# Fitting a nanobody to YgiN

An aspartate juts from a helix of the target, the quinol monooxygenase YgiN from Pseudomonadota, and the starting nanobody gathers hydrogen bonds around it. All structures here are modeled, so read every effect on binding as a prediction.

Target sequence: MIHVLAIITTKPGQRDTVLDAFRANVPAVHAEEGCIEYGAAIDTDGVGPIQAPLGPDTFVVVEKWASLDALKAHAAAPHMAAYGARTKEHIVSRVIHVLSPT

Starting nanobody: QVQLVESGGGVVQAGGSLRLSCAASGSTISNYVGAWYRQAPGNVRRLVAAISPSGRHANYEDSVRGRFTISRDNAENTVSLQMNSLKPEDTAIYYCNVVKTDSRRGRVTKSWGQGTQVTVSS

A model of the two together, with the target as the first chain:
């Protein structure tokens, strides 16, 4: 079991454009062998002071993969290359955390 | 509640074309990912194509890329699949699917059609 948090920051006002492309790719990612979870998340409204906001131009991809080999195959998949090429001009930064459960 | 009705299935000779249509009612689907899946006899349901809510981005299974085109008409509340150069291995039940995630409220809404049969004879 591998957990991934991919923190993606877009150019100002471009988050919805990137999420549109992201959403079209989700069914293909869910079909990959070893994909357990794969989806995007943004700040929840109304949480209050405990929340450290990500901000209006950031989203997080929350992922679970059955193995490191499954994650590596995902990174090499043609649909991921196509998604990356479509979104590259809108992305300011990507911070990827690859994690093991304890 | 979104209700989906597929149409356009049937029997066609190899090399022929069909256009599947998925009409949504009950709610507007302009904020949903649209998709077509298929299930051949004795197999699991598999993704064929998906289209972004805006219609600007589409993704295809390798075996259909270049032959099938997914599209949407948000004004008519429909998702369609143009299938060209059909092969016997395309024979399956085709299902329309729409999915919406309201991430700010933590909701996921999914709807499936009942399916439409496509049979490609050689």
């Amino acid at each position: 079991m591998i957990h991934v948090l991919a923190i993606i920051t877009t150019k100002p006002g471009q988050r919805d454009t990137v999420l549109d492309a992201f959403r079209a790719n989700v069914p293909a990612v869910h079909a990959e062998e070893g994909c357990i979870e794969y989806g995007a998340a943004i700040d929840t409204d109304g949480v209050g002071p405990i929340q450290a906001p990500l901000g209006p131009d950031t989203f997080v991809v929350v992922e679970k993969w059955a193995s490191l080999d499954a994650l590596k195959a995902h990174a090499a998949a043609p649909h991921m290359a196509a998604y990356g090429a479509r979104t590259k001009e809108h992305i300011v930064s990507r911070v990827i955390h690859v994690l093991s459960p304890t | 509640q979104v209700q989906l009705v597929e149409s356009g299935g049937g029997v066609v000779q190899a090399g022929g074309s069909l256009r599947l249509s998925c009409a949504a009612s009950g709610s507007t689907i302009s904020n949903y990912v649209g998709a077509w899946y298929r299930q051949a006899p004795g197999n699991v349901r598999r993704l064929v194509a998906a289209i972004s809510p805006s219609g600007r981005h589409a993704n295809y299974e390798d075996s259909v890329r270049g032959r099938f085109t997914i599209s949407r008409d948000n004004a008519e509340n429909t998702v369609s699949l143009q299938m060209n150069s059909l092969k016997p291995e395309d024979t399956a039940i085709y299902y329309c699917n729409v999915v919406k995630t309201d991430s700010r409220r933590g909701r996921v809404t999914k709807s499936w059609g009942q399916g439409t049969q496509v049979t490609v004879s050689s």

Numbering is sequential along each chain and follows no antibody scheme. The aspartate is target Asp20, and its partners are Ser52, Ser54 and His57 in the binder's CDR2 loop. Binder Val33 and Pro53 rest against target Arg23, binder Leu47 and Ala50 meet target Pro27, and binder Asn59 hydrogen-bonds to target Asn25.

Each trial mutates the parent sequence, meaning the best nanobody so far. Mutations carry forward only when the variant scores above it.

## Trial 1: P53R, S54N and N59H

How does the design respond to three larger side chains in CDR2?

Predicted affinity falls sharply. In the parent sequence, Pro53 lies against target Arg23, Ser54 bonds to target Asp20 and Asn59 bonds to target Asn25. The variant has no reliable pose, so the cause cannot be traced to one mutation.

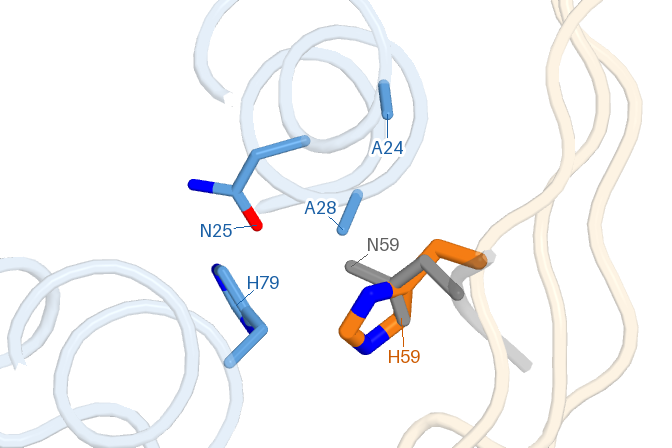
N59H is shown with the old side chain in gray, the new one in orange and target Ala24, Asn25, Ala28 and His79 in blue. In every panel, a dashed line is a polar contact in that particular model; the text counts only contacts that most of the models share.

## Trial 2: N59S

What happens when binder Asn59 shrinks to serine?

The variant scores level with the parent sequence and is not kept. A hydrogen bond to target Asn25 gives way to one with the backbone of target Ala24, plausibly an even trade. Binder His57 also leaves target Arg86 and leans on target Asp20.

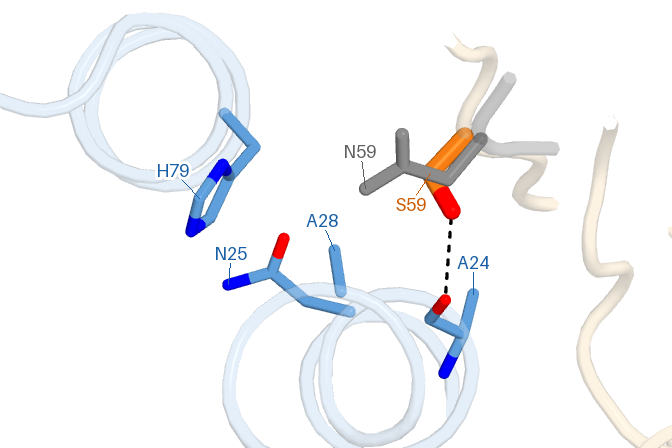
N59S is drawn with target Ala24, Asn25, Ala28 and His79.

## Trial 3: R56I

What does isoleucine do in place of Arg56 in the binder's CDR2?

Predicted affinity rises, and R56I joins the parent sequence. Both side chains merely graze target Asp20, while neighboring binder His57 exchanges its hydrogen bond to that aspartate for packing. These contacts do not explain the gain.

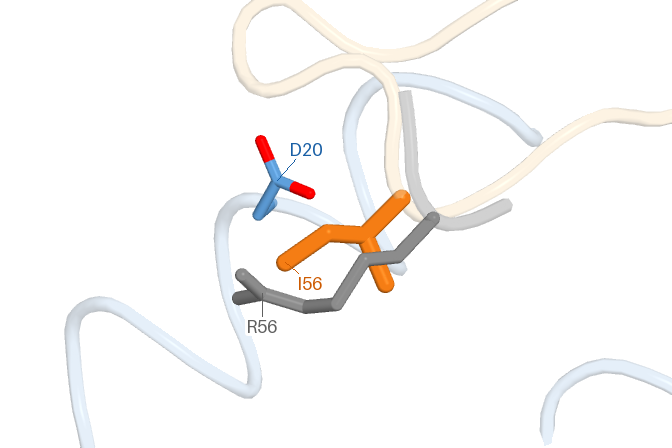
R56I appears beside target Asp20.

## Trial 4: R104K

Does it matter which positive residue occupies position 104 in the binder's CDR3?

Predicted affinity holds steady, so Arg104 stays. The arginine has no lasting contact, and lysine only brushes target Thr44 and Asp45. Keeping the charge at so peripheral a position probably changes little.

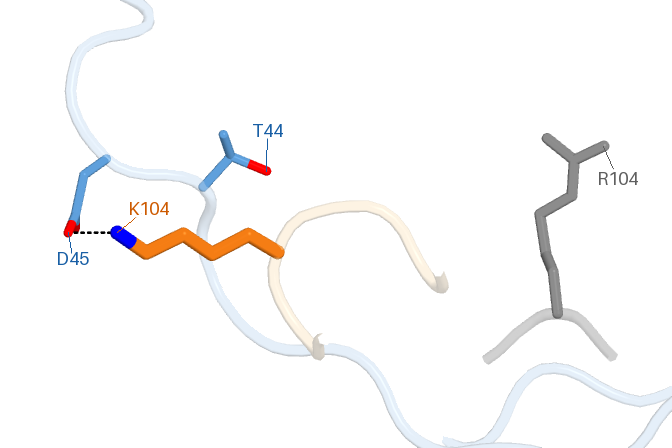
R104K is shown with target Thr44 and Asp45, the old binder laid onto the new pose.

## Trial 5: H57D and R105Y

What follows from an aspartate in CDR2 and a tyrosine in CDR3?

The pair scores far below the parent sequence. Binder His57 normally sits against target Asp20 and Ala21, whereas binder Arg105 has no stable partner. Repulsion between the new carboxylate and Asp20 is plausible, but the variant's pose is uncertain and the tyrosine may contribute.

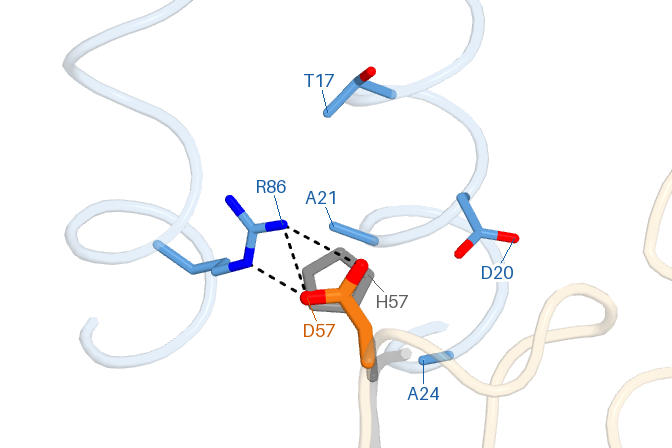
H57D is drawn among target Thr17, Asp20, Ala21, Ala24 and Arg86.

## Trial 6: S54H, I56K and D102Q

How do histidine and lysine in CDR2 fare alongside glutamine in CDR3?

They bring a large fall in predicted affinity, and the binder cannot be placed with confidence. Of the replaced residues, only Ser54 is closely engaged, bonding to target Asp20 through both backbone and side chain. Losing its hydroxyl is a likely cause, though not an isolated one.

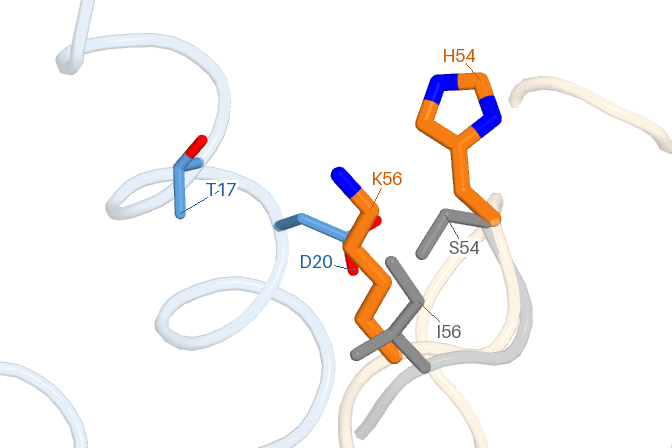
S54H and I56K appear with target Thr17 and Asp20, the variant laid onto the earlier design's pose.

## Trial 7: S52V, N59R and S103V

What if two binder serines become valines and Asn59 becomes arginine?

This variant scores far below the parent sequence and lacks a dependable pose. Valine cannot reproduce the hydroxyl bond from Ser52 to target Asp20. Binder Asn59 and Ser103 touch the target only lightly in the parent sequence, although a long arginine could also cause crowding.

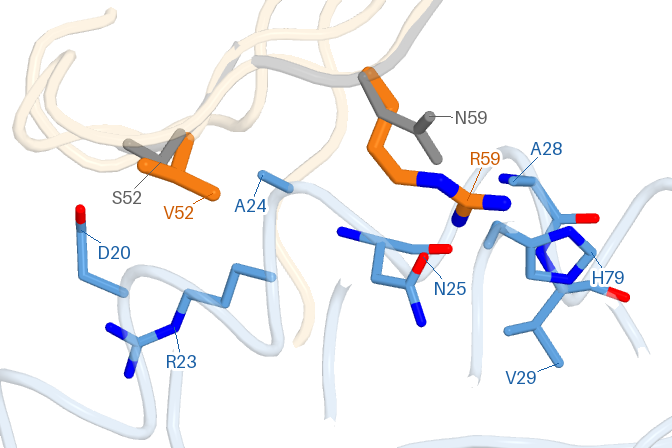
N59R and S52V appear with target Asp20, Arg23, Ala24, Asn25 and His79, the variant laid onto the earlier design's pose.

## Trial 8: N59R and R105Y

With binder Ser52 intact, how does Arg59 do when paired with Tyr105?

Predicted affinity falls steeply, and the binding geometry is unresolved. Binder Asn59 sits near target Ala24, Asn25, Ala28 and His79, where serine is tolerated but arginine may be too large. R105Y also belongs to an earlier losing pair, so either mutation could be responsible.

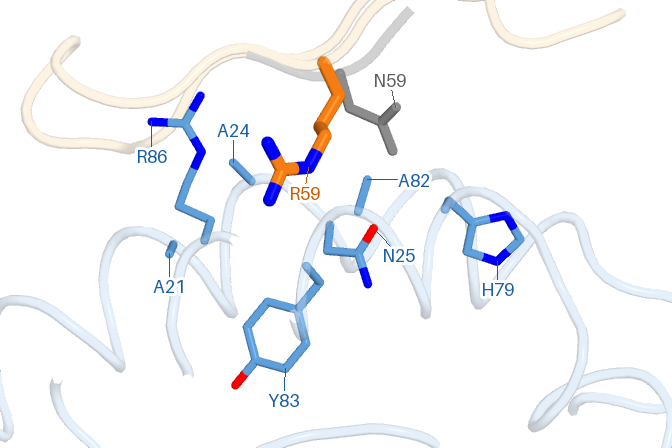
N59R is shown with target residues including Asn25, His79, Tyr83 and Arg86.

## Trial 9: I51G, S54R and S103T

Where do glycine and arginine in CDR2, plus threonine in CDR3, leave the design?

It scores far below the parent sequence, with no trustworthy pose. Binder Ile51 only skims target Ala24, as binder Ser103 does target Ala40. Glycine may loosen the base of CDR2, and arginine removes a hydroxyl that holds target Asp20, but these effects cannot be separated.

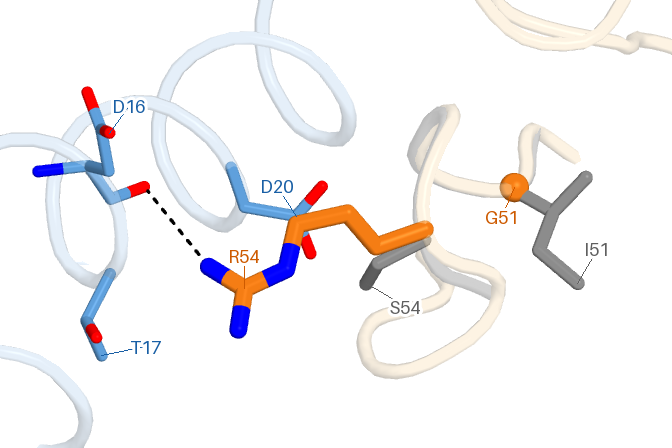
S54R and I51G are drawn with target Asp16, Thr17 and Asp20.

## Trial 10: P53N

What is the effect of changing binder Pro53 alone to asparagine?

Predicted affinity falls a long way, and no clear pose emerges. Proline presses its ring against target Arg23 and restricts the backbone between the two serines that bond to target Asp20. Asparagine probably sacrifices both the packing and the loop's shape.

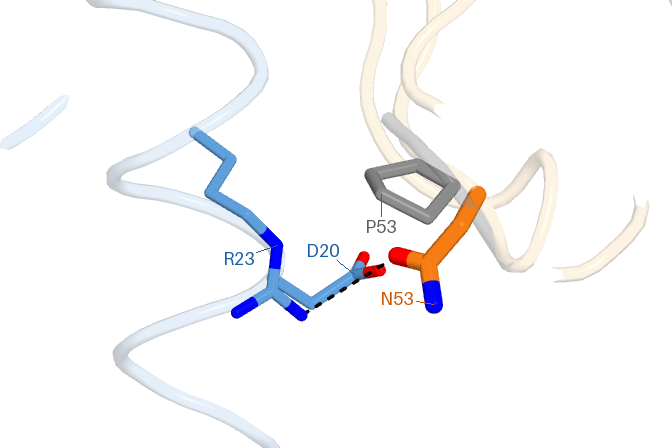
P53N appears with target Asp20 and Arg23.

## Trial 11: H57F and D102G

How does phenylalanine in CDR2 combine with glycine in CDR3?

The variant scores above the parent sequence, and both mutations carry forward. Binder Phe57 keeps histidine's contacts with target Asp20 and Ala21 and adds target Thr17 and Arg86, suggesting that the larger, nonpolar ring covers this patch better. Binder Asp102 has no steady contact, and Gly102 just reaches target Gly39. Neither mutation is tested alone, so the credit stays with the pair.

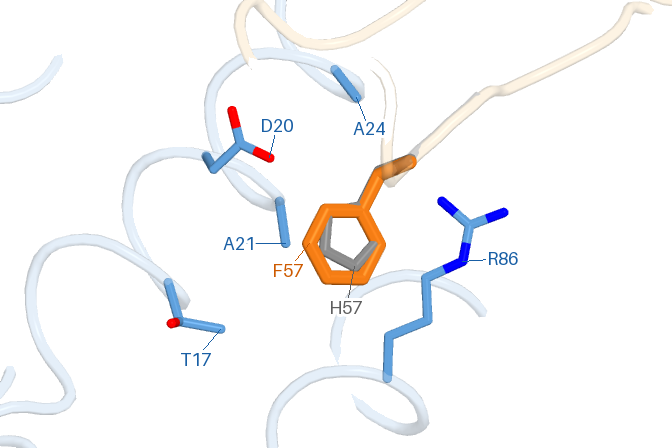
H57F is shown among target Thr17, Asp20, Ala21, Ala24 and Arg86.

## Trial 12: P53V and T101I

What do branched hydrophobic residues do at binder positions 53 and 101?

Predicted affinity falls heavily. The pose shifts, with Val53 making a backbone bond to target Asp20 in place of proline's contact with target Arg23. Ile101 keeps threonine's contact with Arg23 and adds target Val26, but binder Val33 and Ala50 both leave target Pro27. The new contacts apparently cannot make up for the original fit.

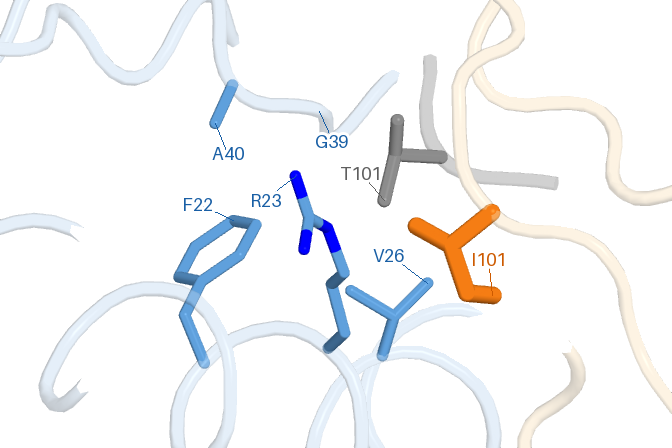
T101I is drawn with target Phe22, Arg23, Val26, Gly39 and Ala40.

## Trial 13: S52T

What difference does one extra methyl group make at binder Ser52?

Threonine scores far below serine and leaves the pose in doubt. Ser52 bonds to target Asp20 while nestling against it and target Ala24. Because threonine retains a hydroxyl, the likely problem is a lack of room for its branch.

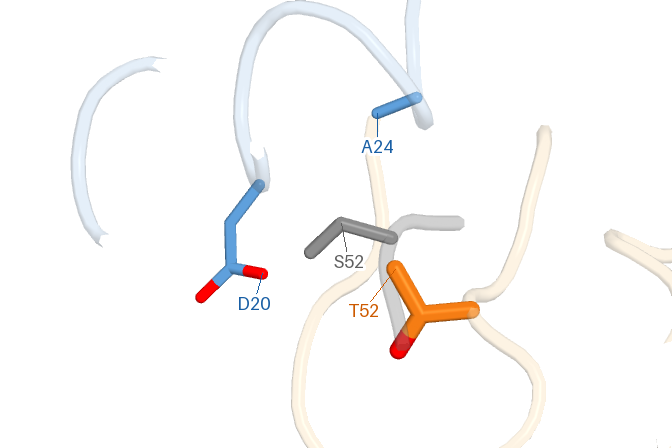
S52T appears beside target Asp20 and Ala24.

## Trial 14: A50L, P53W and F57M

How does CDR2 take to leucine, tryptophan and methionine together?

The fall in predicted affinity is large, and the variant has no convincing placement. In the parent sequence, Ala50 meets target Pro27, Pro53 meets target Arg23, and Phe57 covers the patch around target Ala21. Added bulk may disrupt this fit, though losing the proline could be enough.

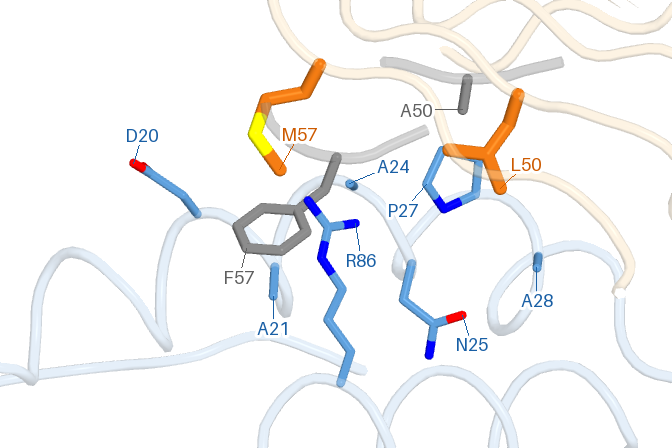
F57M and A50L are shown with target residues including Asp20, Ala21, Pro27 and Arg86.

## Trial 15: R107W

What happens when tryptophan replaces Arg107 in the binder's CDR3?

The two score about the same, and arginine remains. Arg107 lies against target His30, while tryptophan finds no consistent partner, which suggests that this contact contributes little.

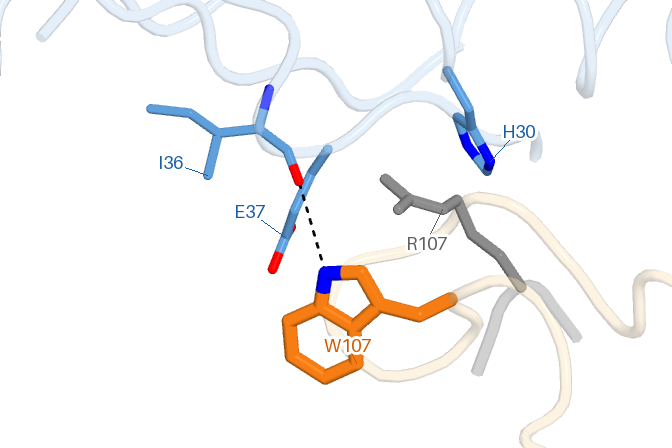
R107W is drawn with target His30, Ile36 and Glu37.

## Trial 16: S54R and I56L

How do arginine and leucine perform at binder positions 54 and 56?

They score far below the parent sequence. Arg54 forms a salt bridge with target Asp20 and bonds to the backbone of target Asp16, but serine's backbone and side-chain bonds to Asp20 disappear. Leu56, like isoleucine, hardly touches Asp20. Serine's close geometry seems worth more than charge pairing, although leucine's share is unknown.

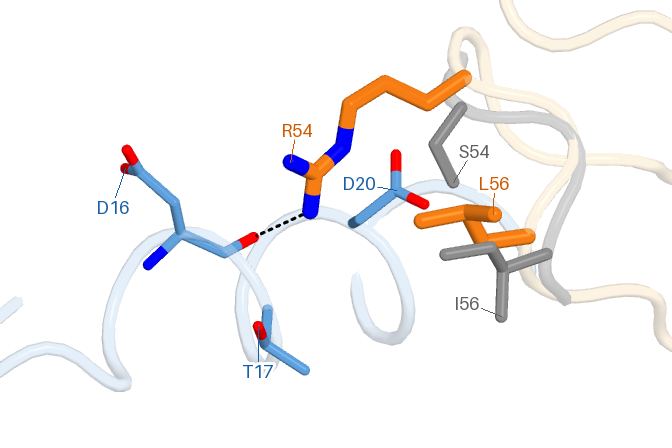
S54R and I56L appear with target Asp16, Thr17 and Asp20.

## Trial 17: N59S, T101A and S103I

What comes of serine in CDR2 together with alanine and isoleucine in CDR3?

Predicted affinity rises, and all three enter the parent sequence. Where binder Ser103 only grazes target Glu37, Ile103 packs against target Glu37, Gly39 and Val62, and its backbone bonds to target His30 and the backbone of target Tyr38. A branched nonpolar residue plausibly suits this strand surface.

Binder Ala101 retains the contact with target Arg23 and adds target Val26. Binder Ser59 gives up the hydrogen bonds that asparagine by now makes to target Ala24, Asn25 and Arg86. Since N59S alone is neutral earlier, CDR3 is the likelier source of the gain, but no single mutation can claim it.

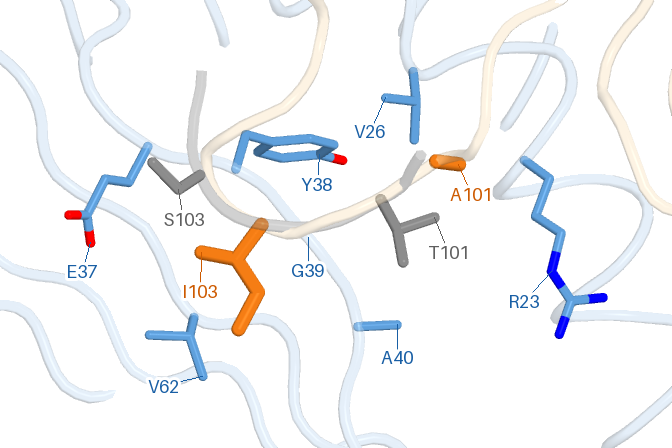
S103I and T101A are shown with target Arg23, Val26, Glu37, Tyr38, Gly39 and Val62.

## Trial 18: V33G

What if Val33 in the binder's CDR1 becomes glycine?

Predicted affinity falls markedly, with no well-defined pose. Valine spans target Arg23 and Pro27, so removing its side chain probably leaves a gap against the helix and may also loosen the binder's backbone.

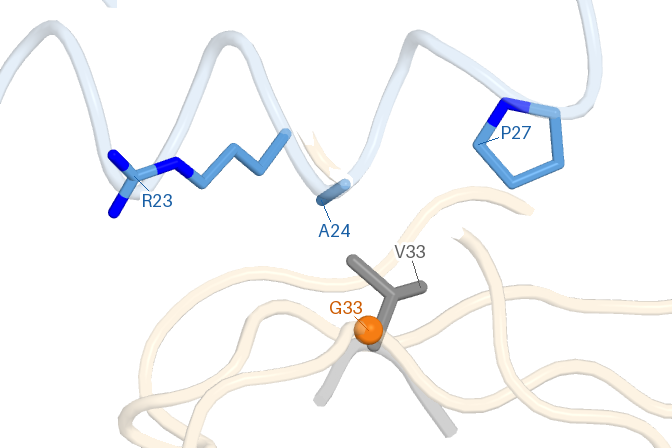
V33G is drawn with target Arg23, Ala24 and Pro27.

## Trial 19: I103K and G106D

How does CDR3 respond to a pair of opposite charges?

The variant scores far below the parent sequence. Binder Lys103 keeps isoleucine's backbone bonds and much of its packing, exchanging target Gly39 for Tyr38. Binder Asp106 loses glycine's backbone bond to target His30. That loss, the cost of partly burying lysine's charge, or both may be responsible.

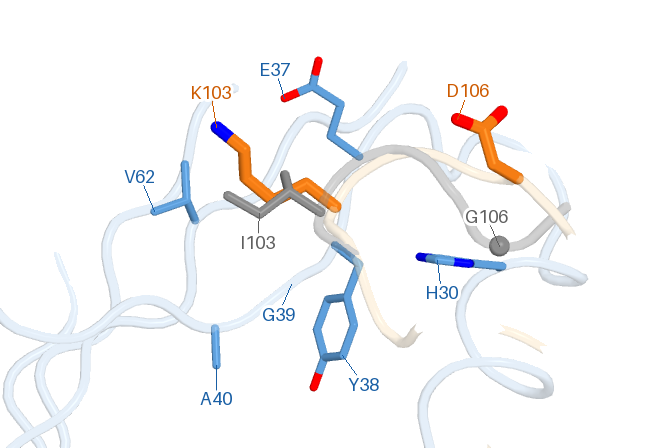
I103K and G106D appear with target His30, Glu37, Tyr38, Gly39 and Val62.

## The design with R56I, H57F, N59S, T101A, D102G and S103I

The best design comes from trial 17. It scores far above the starting nanobody, and its interface is predicted with confidence.

Final sequence: QVQLVESGGGVVQAGGSLRLSCAASGSTISNYVGAWYRQAPGNVRRLVAAISPSGIFASYEDSVRGRFTISRDNAENTVSLQMNSLKPEDTAIYYCNVVKAGIRRGRVTKSWGQGTQVTVSS

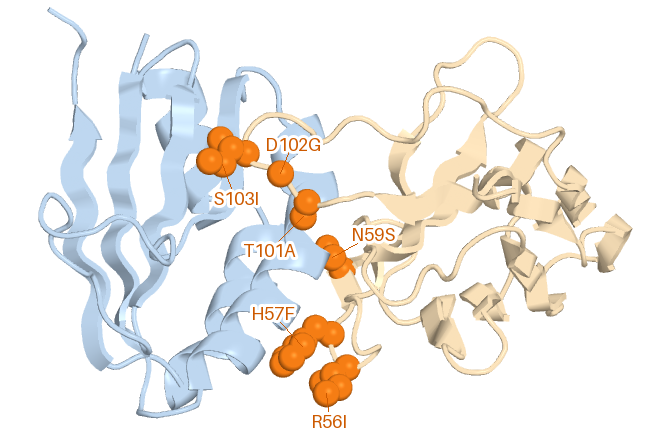
The whole final complex shows the target in pale blue and the binder in pale orange, with side chains that differ from the start as orange spheres.

## What YgiN wants from a binder

The predictions favor a compact CDR2 around target Asp20, with small hydroxyl side chains at binder Ser52 and Ser54 and a rigid Pro53 between them. Modest nonpolar residues at binder Val33, Leu47, Ala50 and Ala101 cover the target helix from Arg23 to Ala28.

The higher-scoring designs extend this core. An aromatic ring at binder position 57 reaches target Thr17 and Arg86, and a hydrophobic residue at binder position 103 lies on the target's strands, with binder Gly106 bonding to target His30. Both substitutions arrive with other mutations, so their individual value is inferred. The models also prefer isoleucine to arginine at binder position 56, accept asparagine or serine at 59, and tolerate the swaps tried at 104 and 107.

The predictions argue against branching at binder position 52, replacing Pro53 or stripping away the Val33 side chain. With less certainty, because the mutations come in groups, they disfavor bulk at binder positions 50, 54 and 59 and the charges tried at 57, 103 and 106.